# Mutating a nanobody against an Acidimicrobiia monooxygenase

A phenylalanine on one of the target's helices is the landmark of this site, with side chains from both CDR1 and CDR2 of the starting nanobody gathered against it. The target is an antibiotic biosynthesis monooxygenase from an Acidimicrobiia bacterium. All structures and outcomes here come from computation, not experiment.

Target sequence: MIVIAGTGSLPPENTEAFMAAANEMAAASRAEDGNIEYCFSVEAPGKVRFFEIWESEEALGAHFTAPHIAAFGAAINELGITGMDGKKYEVASVSPLFG

Starting nanobody: DVQLVESGGGLVQAGGSLRLSCAASGFNLWNPFMYWGRQAPGKGREWVSGISIVVGKTAYASSVKGRFTISRDNAKNTLYLQMNNLKPEDTALYYCVKDIVSTNIEQPSSDEYAYWGQGTQVTVSS

Backbone model:
């Protein structure tokens, strides 16, 4: 089980356009085999957060060959993204927080 | 804004080795592919090697397989090309490349969305 999490920065005026493309990307990614979670959120104007959970490194690798990866890259290319900070976490265990 | 700066080129005798470096910054993490390409004098661009910087997969052109090794140090945001058993036909300007729309580890999809560094010259004498 793999978690991908981080933040990105961009001009605040481009936040809405980014989230439109990101929500399409997230919806397509959630339909992939081996995706457990995929989402983007706005932390502040010009600052976005992403969070992904994948069953395996194999599932994550297949994800990068999907057509919606290319579409997302093209859609966000001119939005001035800077300050990207993302990490890959290998999950040791998962349990319900309350129960 | 993708920024790519290559280094480590030079003059080397046939059979020798070089390690190229590429300092890479400024980009979307959702497309993990990076590449080394080269261009010999009077010839078109040739794709040498590709890597997925997230899942550690690599690919090589048949002309360099077994001699060249692509790798990445994620902590330093640096891409490497270890070149062993160099031949005169390896003489070229070597480029670090990022393509933000590629889904193919072997080569970039489009020149329009590909970002190239300025390149580092490798010259192999016989």
């Amino acid at each position: 089980m793999i978690v991908i999490a981080g933040t990105g920065s961009l001009p605040p005026e481009n936040t809405e356009a980014f989230m439109a493309a990101a929500n399409e990307m997230a919806a397509a990614s959630r339909a992939e085999d081996g995706n457990i979670e995929y989402c983007f959120s706005v932390e502040a104007p010009g600052k976005v957060r992403f969070f992904e959970i994948w069953e395996s490194e194999e599932a994550l690798g297949a994800h990068f060959t999907a057509p919606h990866i290319a579409a997302f890259g093209a859609a966000i290319n001119e939005l001035g993204i800077t300050g990207m900070d993302g990490k890959k976490y290998e999950v040791a265990s998962v349990s319900p927080l309350f129960g | 804004d993708v920024q790519l700066v290559e280094s480590g080129g030079g003059l080397v005798q046939a059979g020798g080795s070089l390690r190229l470096s590429c300092a890479a910054s400024g980009f979307n993490l959702w497309n993990p592919f990076m590449y080394w390409g080269r261009q010999a004098p009077g010839k078109g661009r040739e794709w040498v090697s590709g890597i997925s910087i997230v899942v550690g997969k690599t690919a090589y052109a048949s002309s360099v397989k077994g001699r060249f090794t692509i790798s990445r140090d994620n902590a330093k945001n640096t891409l490497y090309l270890q070149m062993n058993n160099l031949k005169p036909e390896d003489t070229a300007l070597y480029y670090c490349v990022k393509d933000i729309v590629s889904t193919n580890i072997e080569q970039p999809s489009s020149d329009e969305y590909a970002y190239w560094g300025q390149g580092t010259q490798v010259t192999v004498s016989s």

Numbering is sequential along each chain, with no antibody scheme applied. That phenylalanine is target F64. Mutations always belong to the binder, and each step modifies the running best, initially the starting nanobody.

## Step 1: F27V+V101Y

Problem: F27 in CDR1 grazes target M84, and V101 in CDR3 rests on target A70, G73 and A74. Does F27V+V101Y compromise predicted binding?

Solution: Yes, severely, and it is dropped. No reliable complex emerges. Tyrosine may be too bulky for that flat stretch of helix, though F27V could also be responsible.

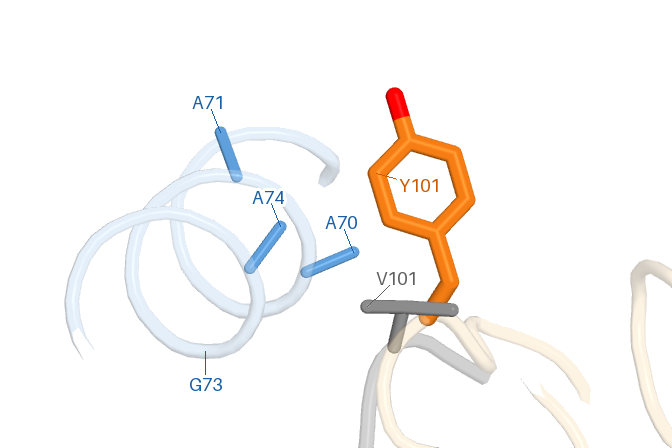
V101Y beside target A70, A71, G73 and A74, with the old side chain gray, the new one orange and target residues blue. Dashes in these pictures mark polar contacts in a single prediction; the discussion ignores those that don't recur across predictions.

## Step 2: N28S+S52N

Problem: N28 in CDR1 brushes target I76 and M84, while S52 in CDR2 has no lasting contact. After N28S+S52N, is the binder predicted to attach better?

Solution: Yes, and this becomes the running best. S28 settles against M84, N52 just reaches target F64, and binder T103 picks up target I69. Asparagine's extra length may help at the edge of the F64 patch.

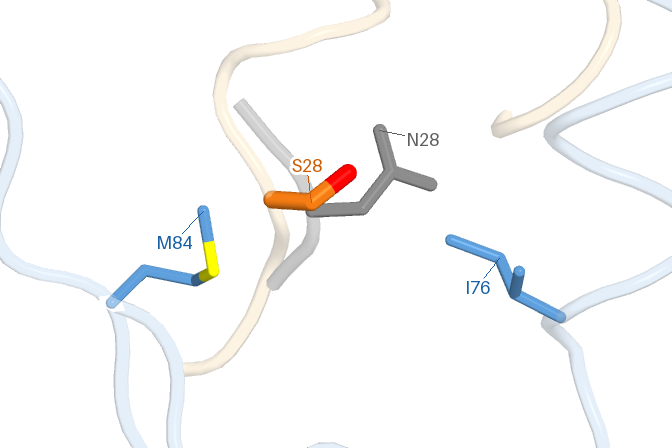
N28S with target I76 and M84.

## Step 3: S28N

Problem: S28 lies against target M84. Is the S28N variant expected to keep, gain or lose binding?

Solution: It is likely to gain, and it is carried forward. N28 again skims I76 and M84, which hardly explains the improvement. The running best now differs from the start only by S52N, so that mutation earns the credit so far.

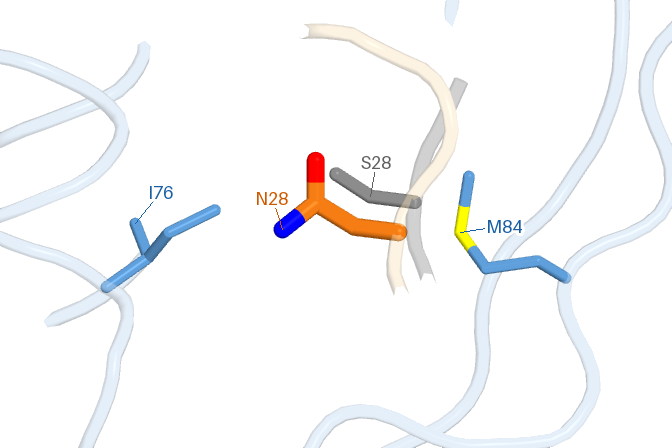
S28N with target I76 and M84.

## Step 4: L29F+N52S

Problem: L29 leans on target M84, and N52 grazes target F64. True or false: L29F+N52S changes predicted binding very little.

Solution: False; it deteriorates sharply, and the running best stands. F29 still meets M84, but S52 loses F64. Binder T103 leaves target I69, while binder V55 gains target E57. Undoing S52N probably costs something, and the ring at 29 may add to that.

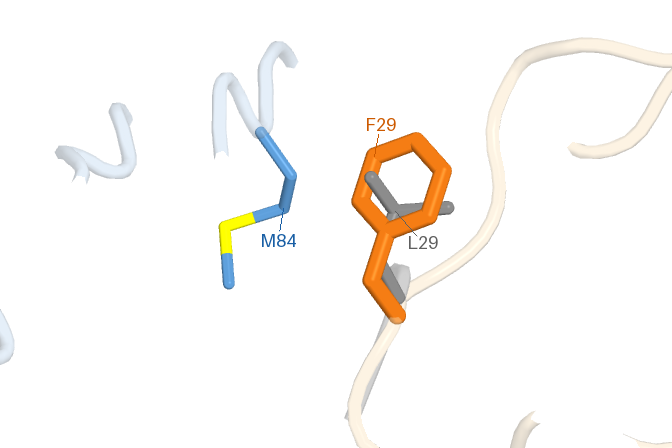
L29F with target M84.

## Step 5: N52H+V101D

Problem: N52 brushes target F64, and V101 covers target A70, G73 and A74. Does N52H+V101D weaken binding in the model?

Solution: Yes, greatly, so neither is kept. The binder cannot be placed with confidence. Aspartate would shed water against a surface offering no countercharge, a plausible cost, but histidine's share is unknown.

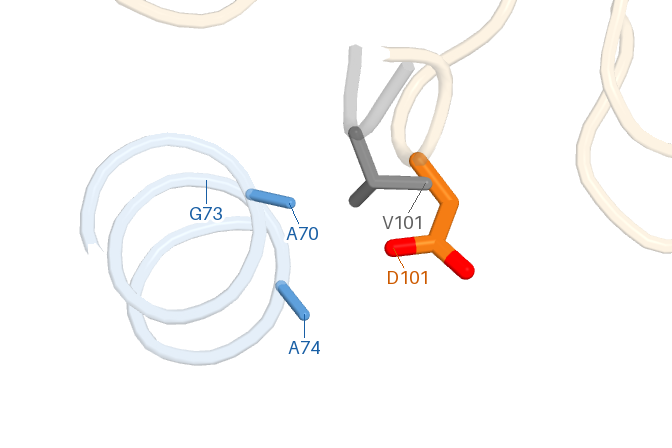
V101D against target A70, G73 and A74.

## Step 6: I100L+Y115S

Problem: In CDR3, I100 rests against target N77, which Y115 now only skims. Should we expect better attachment after I100L+Y115S?

Solution: No, it attaches less well in the model and is set aside. L100 keeps N77, while S115 falls out of contact. Binder L29 and N31 gain target G86 and I69 respectively. Losing the tyrosine, or reshaping 100, may unsettle CDR3.

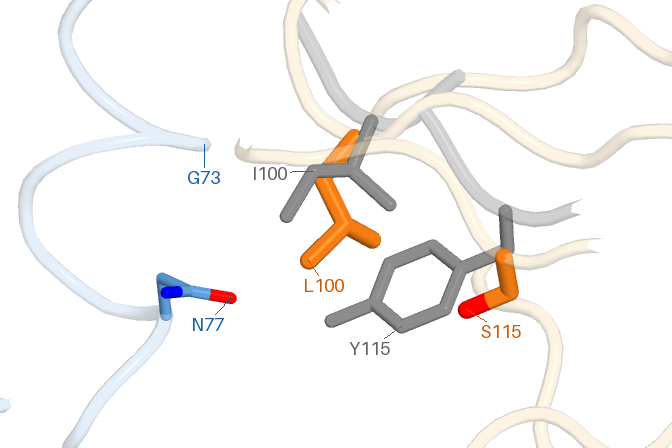
I100L+Y115S near target G73 and N77.

## Step 7: P32I+V55M

Problem: P32 in CDR1 sits on target F64, and V55 in CDR2 on target L60 and G61. Is P32I+V55M expected to keep, gain or lose binding?

Solution: A heavy loss is likely, and it is discarded. I32 keeps F64, and M55 touches target E57 and L60. Binder L29 reaches target F50, while binder W30 meets target M25 and hydrogen-bonds to target Y38. However, binder F33 leaves F64, binder Y113 leaves target N77, and the backbone hydrogen bond between binder V54 and target K88 disappears. Such scattered changes suggest the whole nanobody shifts.

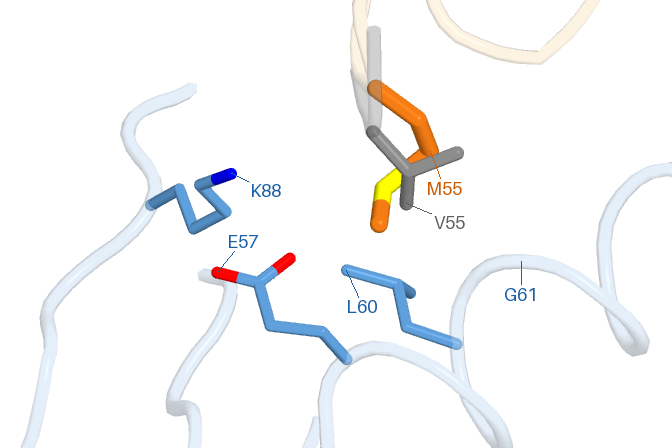
V55M among target E57, L60, G61 and K88.

## Step 8: P32L+Y113K

Problem: P32 contacts target F64, and Y113 in CDR3 lies over target A74 and N77. True or false: P32L+Y113K leaves computed binding nearly unchanged.

Solution: False; it falls steeply, and the pair is dropped. No trustworthy arrangement is found. The variant gives up both a backbone-restraining proline and a flat aromatic face, and either could matter.

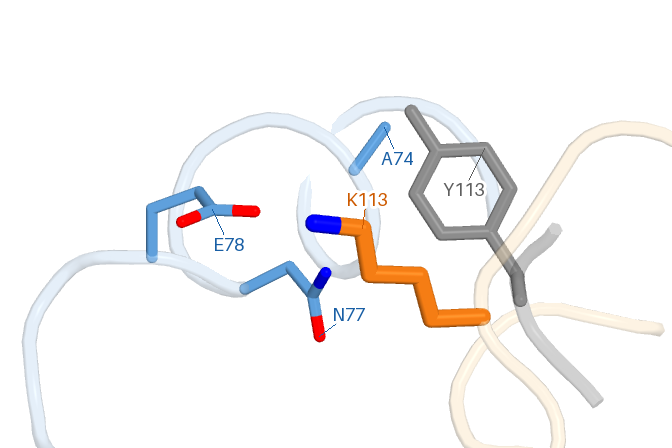
Y113K laid onto the earlier design's pose, with target A74, N77 and E78.

## Step 9: W30Y+N52D

Problem: W30 in CDR1 nestles among target F18, F40, F50, F72, I76 and M84, and N52 grazes target F64. Does W30Y+N52D compromise predicted binding?

Solution: Yes, badly, and the running best stays. Y30 retains only F40, D52 brushes target G61 and F64, and binder T103 loses target I69. The smaller, more polar ring probably underfills this hydrophobic pocket, although the new charge at 52 may hurt too.

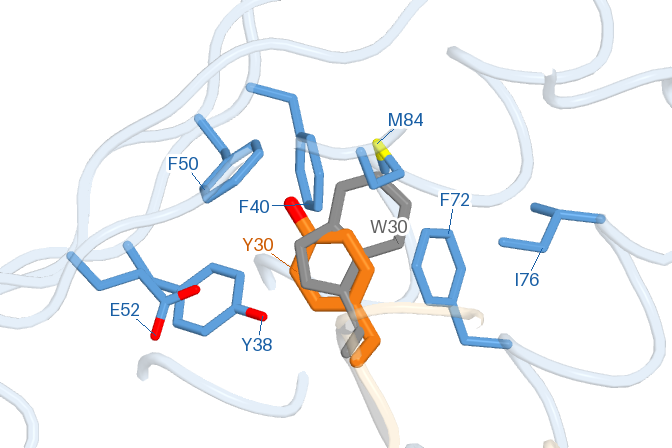
W30Y with target Y38, F40, F50, E52, F72, I76 and M84.

## Step 10: I100F+A114L

Problem: I100 leans on target N77, while A114 in CDR3 makes no regular contact. Is the binder predicted to attach better after I100F+A114L?

Solution: Yes, and both mutations enter the running best. F100 only skims target G73 and N77, L114 stays off the target, and binder N28 settles onto target M84. These contacts explain little; the larger side chains might brace CDR3.

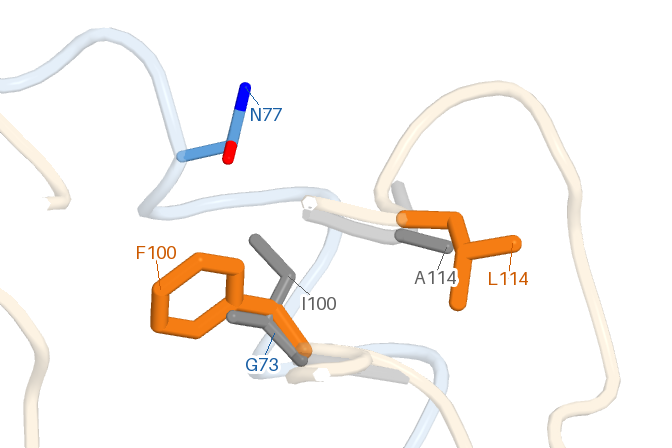
I100F+A114L near target G73 and N77.

## Step 11: V54L+T103N

Problem: V54 rests on target L60 and F64, with a backbone hydrogen bond to target K88. T103 contacts target T65 and I69. Would you expect V54L+T103N to keep, gain or lose binding?

Solution: The prediction is a large loss, so it goes no further. L54 preserves valine's contacts. N103 keeps T65 and hydrogen-bonds to the backbone of target T65 and A66, but leaves I69. Those bonds may not repay the lost nonpolar contact, or leucine may fit poorly.

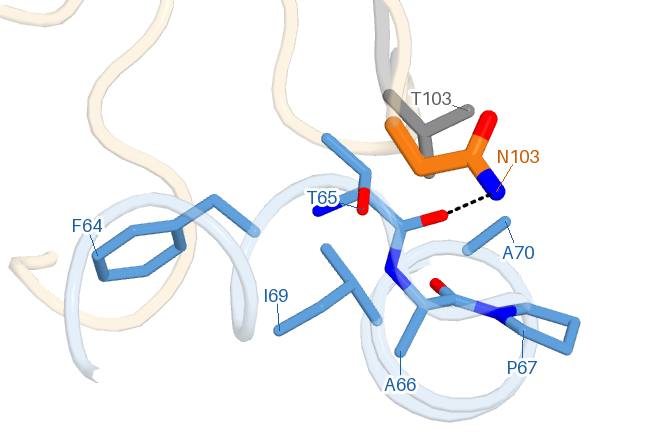
T103N with target F64, T65, A66, P67, I69 and A70.

## Step 12: F27I+F100T

Problem: F27 grazes target M84, and F100 brushes target G73 and N77. True or false: F27I+F100T makes little difference to modelled binding.

Solution: False; it declines, and neither is kept. I27 still grazes M84, T100 hydrogen-bonds to N77, and binder D1 forms a backbone-to-backbone hydrogen bond with target I81. The added bonds do not explain a decline; perhaps one or both rings support the loops.

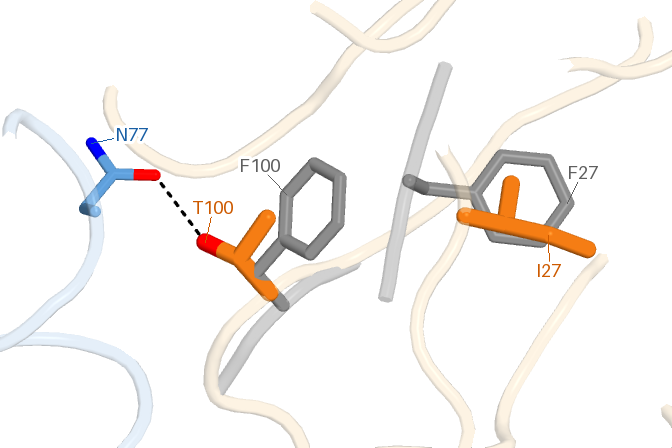
F100T+F27I, with target N77.

## Step 13: P32I

Problem: P32 sits against target F64. Does P32I alone impair predicted binding?

Solution: Yes, drastically, and proline stays. The model finds no dependable complex. Isoleucine is also hydrophobic, so the likely loss is proline's compact shape or its restraint on CDR1. This mutation could account for step 7 as well.

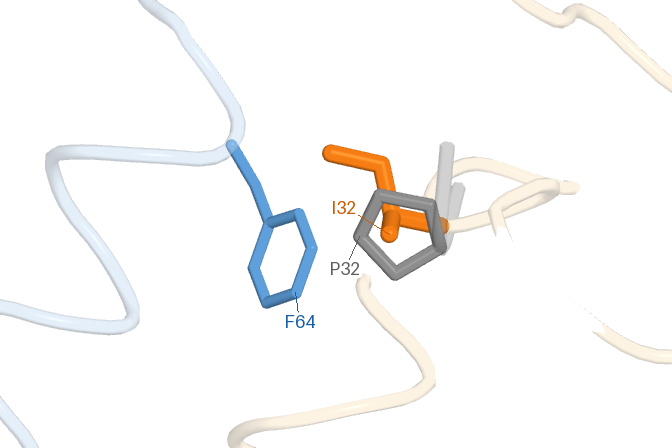
P32I beside target F64.

## Step 14: N28M+P32L

Problem: N28 rests on target M84, and P32 on target F64. With N28M+P32L, is attachment computed to improve?

Solution: No, it is far weaker, and the variant is dropped. Its placement is too uncertain to read contacts. Removing proline is the likelier cause given step 13, which leaves methionine's effect unresolved.

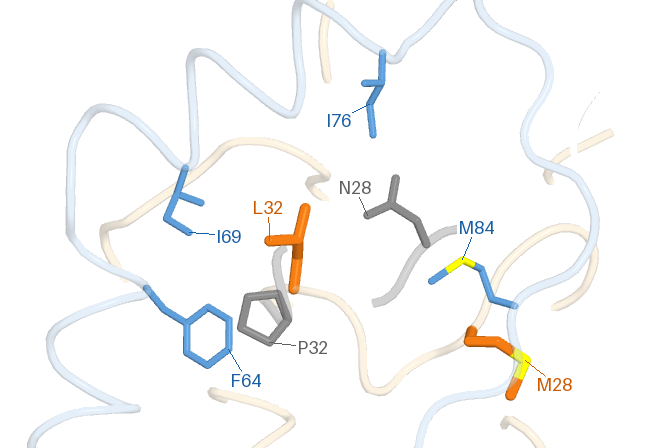
N28M+P32L laid onto the earlier design's pose, with target F64, I69, I76 and M84.

## Step 15: N28S+L29F

Problem: N28 contacts target M84, and L29 now lies over target G86. Is N28S+L29F expected to keep, gain or lose binding?

Solution: It is likely to lose a great deal and is not retained. S28 only skims M84, F29 meets target F50 and M84, and binder T103 loses target I69. Serine was already the less favored choice at 28, and the ring may displace CDR1 along the target's strands.

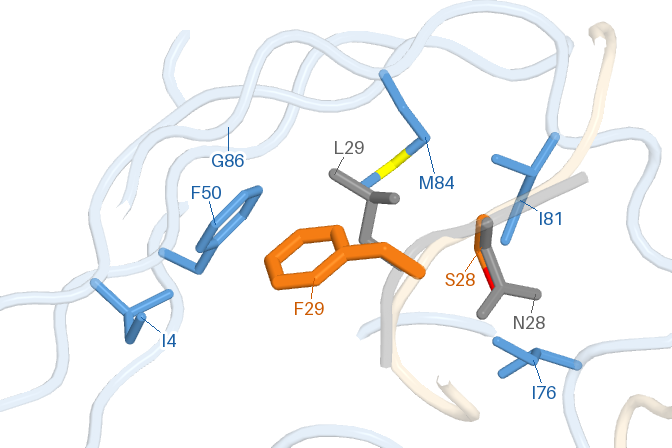
L29F+N28S with target I4, F50, I76, I81, M84 and G86.

## Step 16: W30H+V55L

Problem: W30 occupies the pocket of target F18, F40, F50, F72, I76 and M84, and V55 touches target L60 and G61. True or false: W30H+V55L hardly alters predicted binding.

Solution: False; it deteriorates greatly, and the running best holds. No credible binding mode appears. Histidine seems too small and polar for the pocket, though leucine may also crowd the helix at G61.

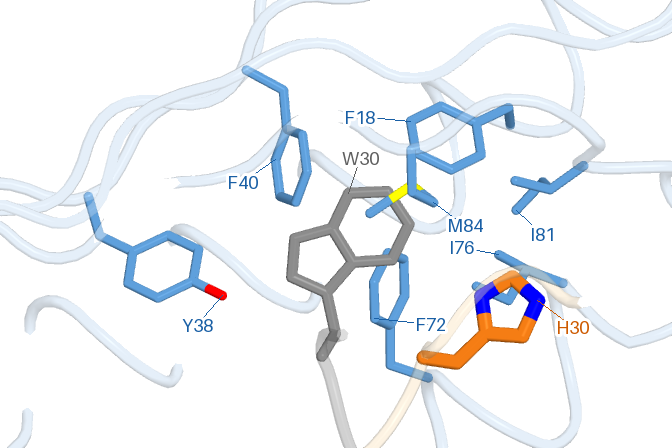
W30H laid onto the earlier design's pose, with target F18, Y38, F40, F72, I76, I81 and M84.

## Step 17: W30F+V101W

Problem: W30 fills that same pocket, and V101 lies on target A70, G73 and A74. Does W30F+V101W compromise binding in the model?

Solution: Yes, severely, so it is set aside. The complex cannot be modelled reliably. Phenylalanine may leave space in the pocket, while tryptophan at 101 may hold CDR3 off the helix; their effects cannot be separated.

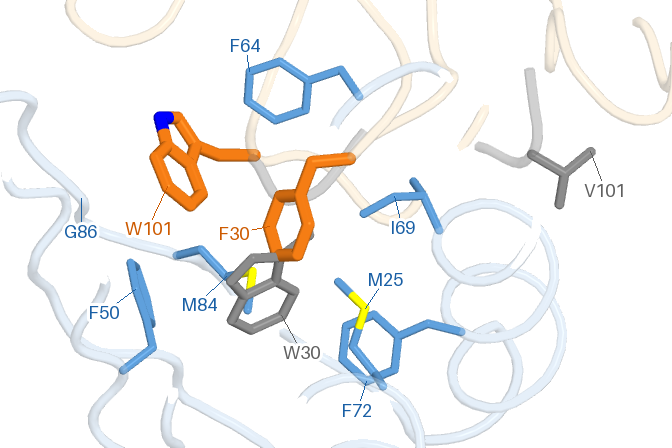
W30F+V101W with target M25, F50, F64, I69, F72, M84 and G86.

## Step 18: L29F+V54L

Problem: L29 covers target G86, and V54 contacts target L60 and F64, with its backbone hydrogen bond to target K88. After L29F+V54L, is the binder predicted to attach better?

Solution: No, much less well, and neither is carried forward. F29 meets target M84, while L54 keeps its bond and contacts and also presses on target I4 and K88. Binder N28 loses M84, and binder V55 loses target G61. The extra bulk may pry neighboring residues away.

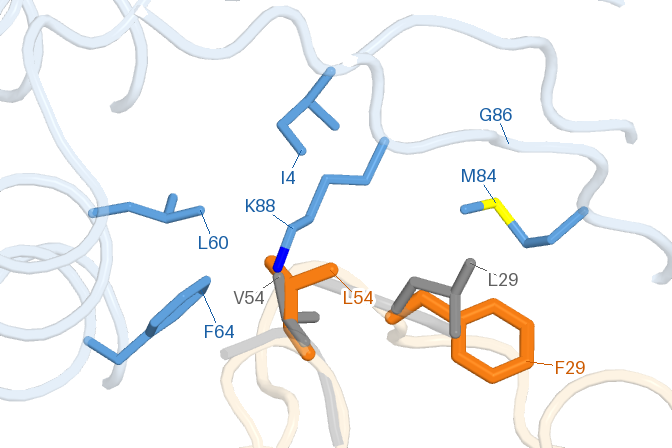
V54L+L29F with target I4, L60, F64, M84, G86 and K88.

## What this target wants from a binder

The overall best comes from step 10 and carries S52N+I100F+A114L. It is predicted to bind far better than the start, with moderate confidence in the modelled interface.

Final nanobody: DVQLVESGGGLVQAGGSLRLSCAASGFNLWNPFMYWGRQAPGKGREWVSGINIVVGKTAYASSVKGRFTISRDNAKNTLYLQMNNLKPEDTALYYCVKDFVSTNIEQPSSDEYLYWGQGTQVTVSS

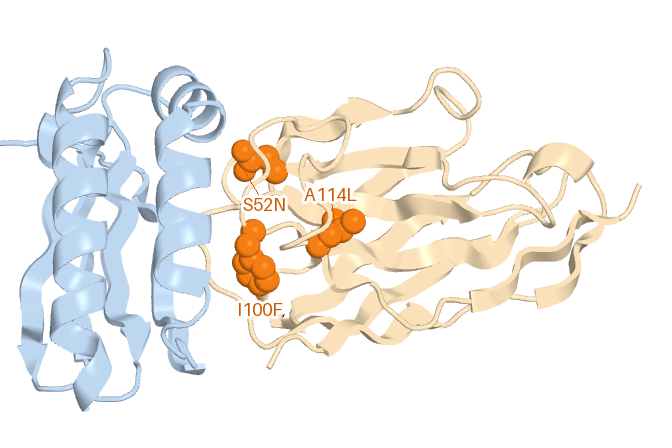
The whole final complex, target pale blue and binder pale orange, with side chains that differ from the start as orange spheres.

The predictions favor a mostly hydrophobic interface built around binder W30, whose large ring fills the pocket of target F18, F40, F50, F72, I76 and M84. Beside it, they favor N28 against target M84 and L29 over target G86. Target F64 is covered by binder P32, F33 and V54, with N52 preferred to serine at the edge.

Compact, branched side chains appear to suit the helices: binder V54 and V55 at target L60, V101 on target A70, G73 and A74, and T103 on target T65 and I69. Binder Y113 covers target A74 and N77, and V54 supplies the backbone hydrogen bond to target K88. F100 and L114 are favored as a pair despite little direct contact.

The predictions argue against replacing P32, shrinking W30, enlarging 29, 54, 55 or 101, and putting charge at 52, 101 or 113. Of these warnings, only the one about P32 rests on a mutation tested alone. Extra hydrogen bonds do not rescue any variant here, so the models favor preserving the close nonpolar fit.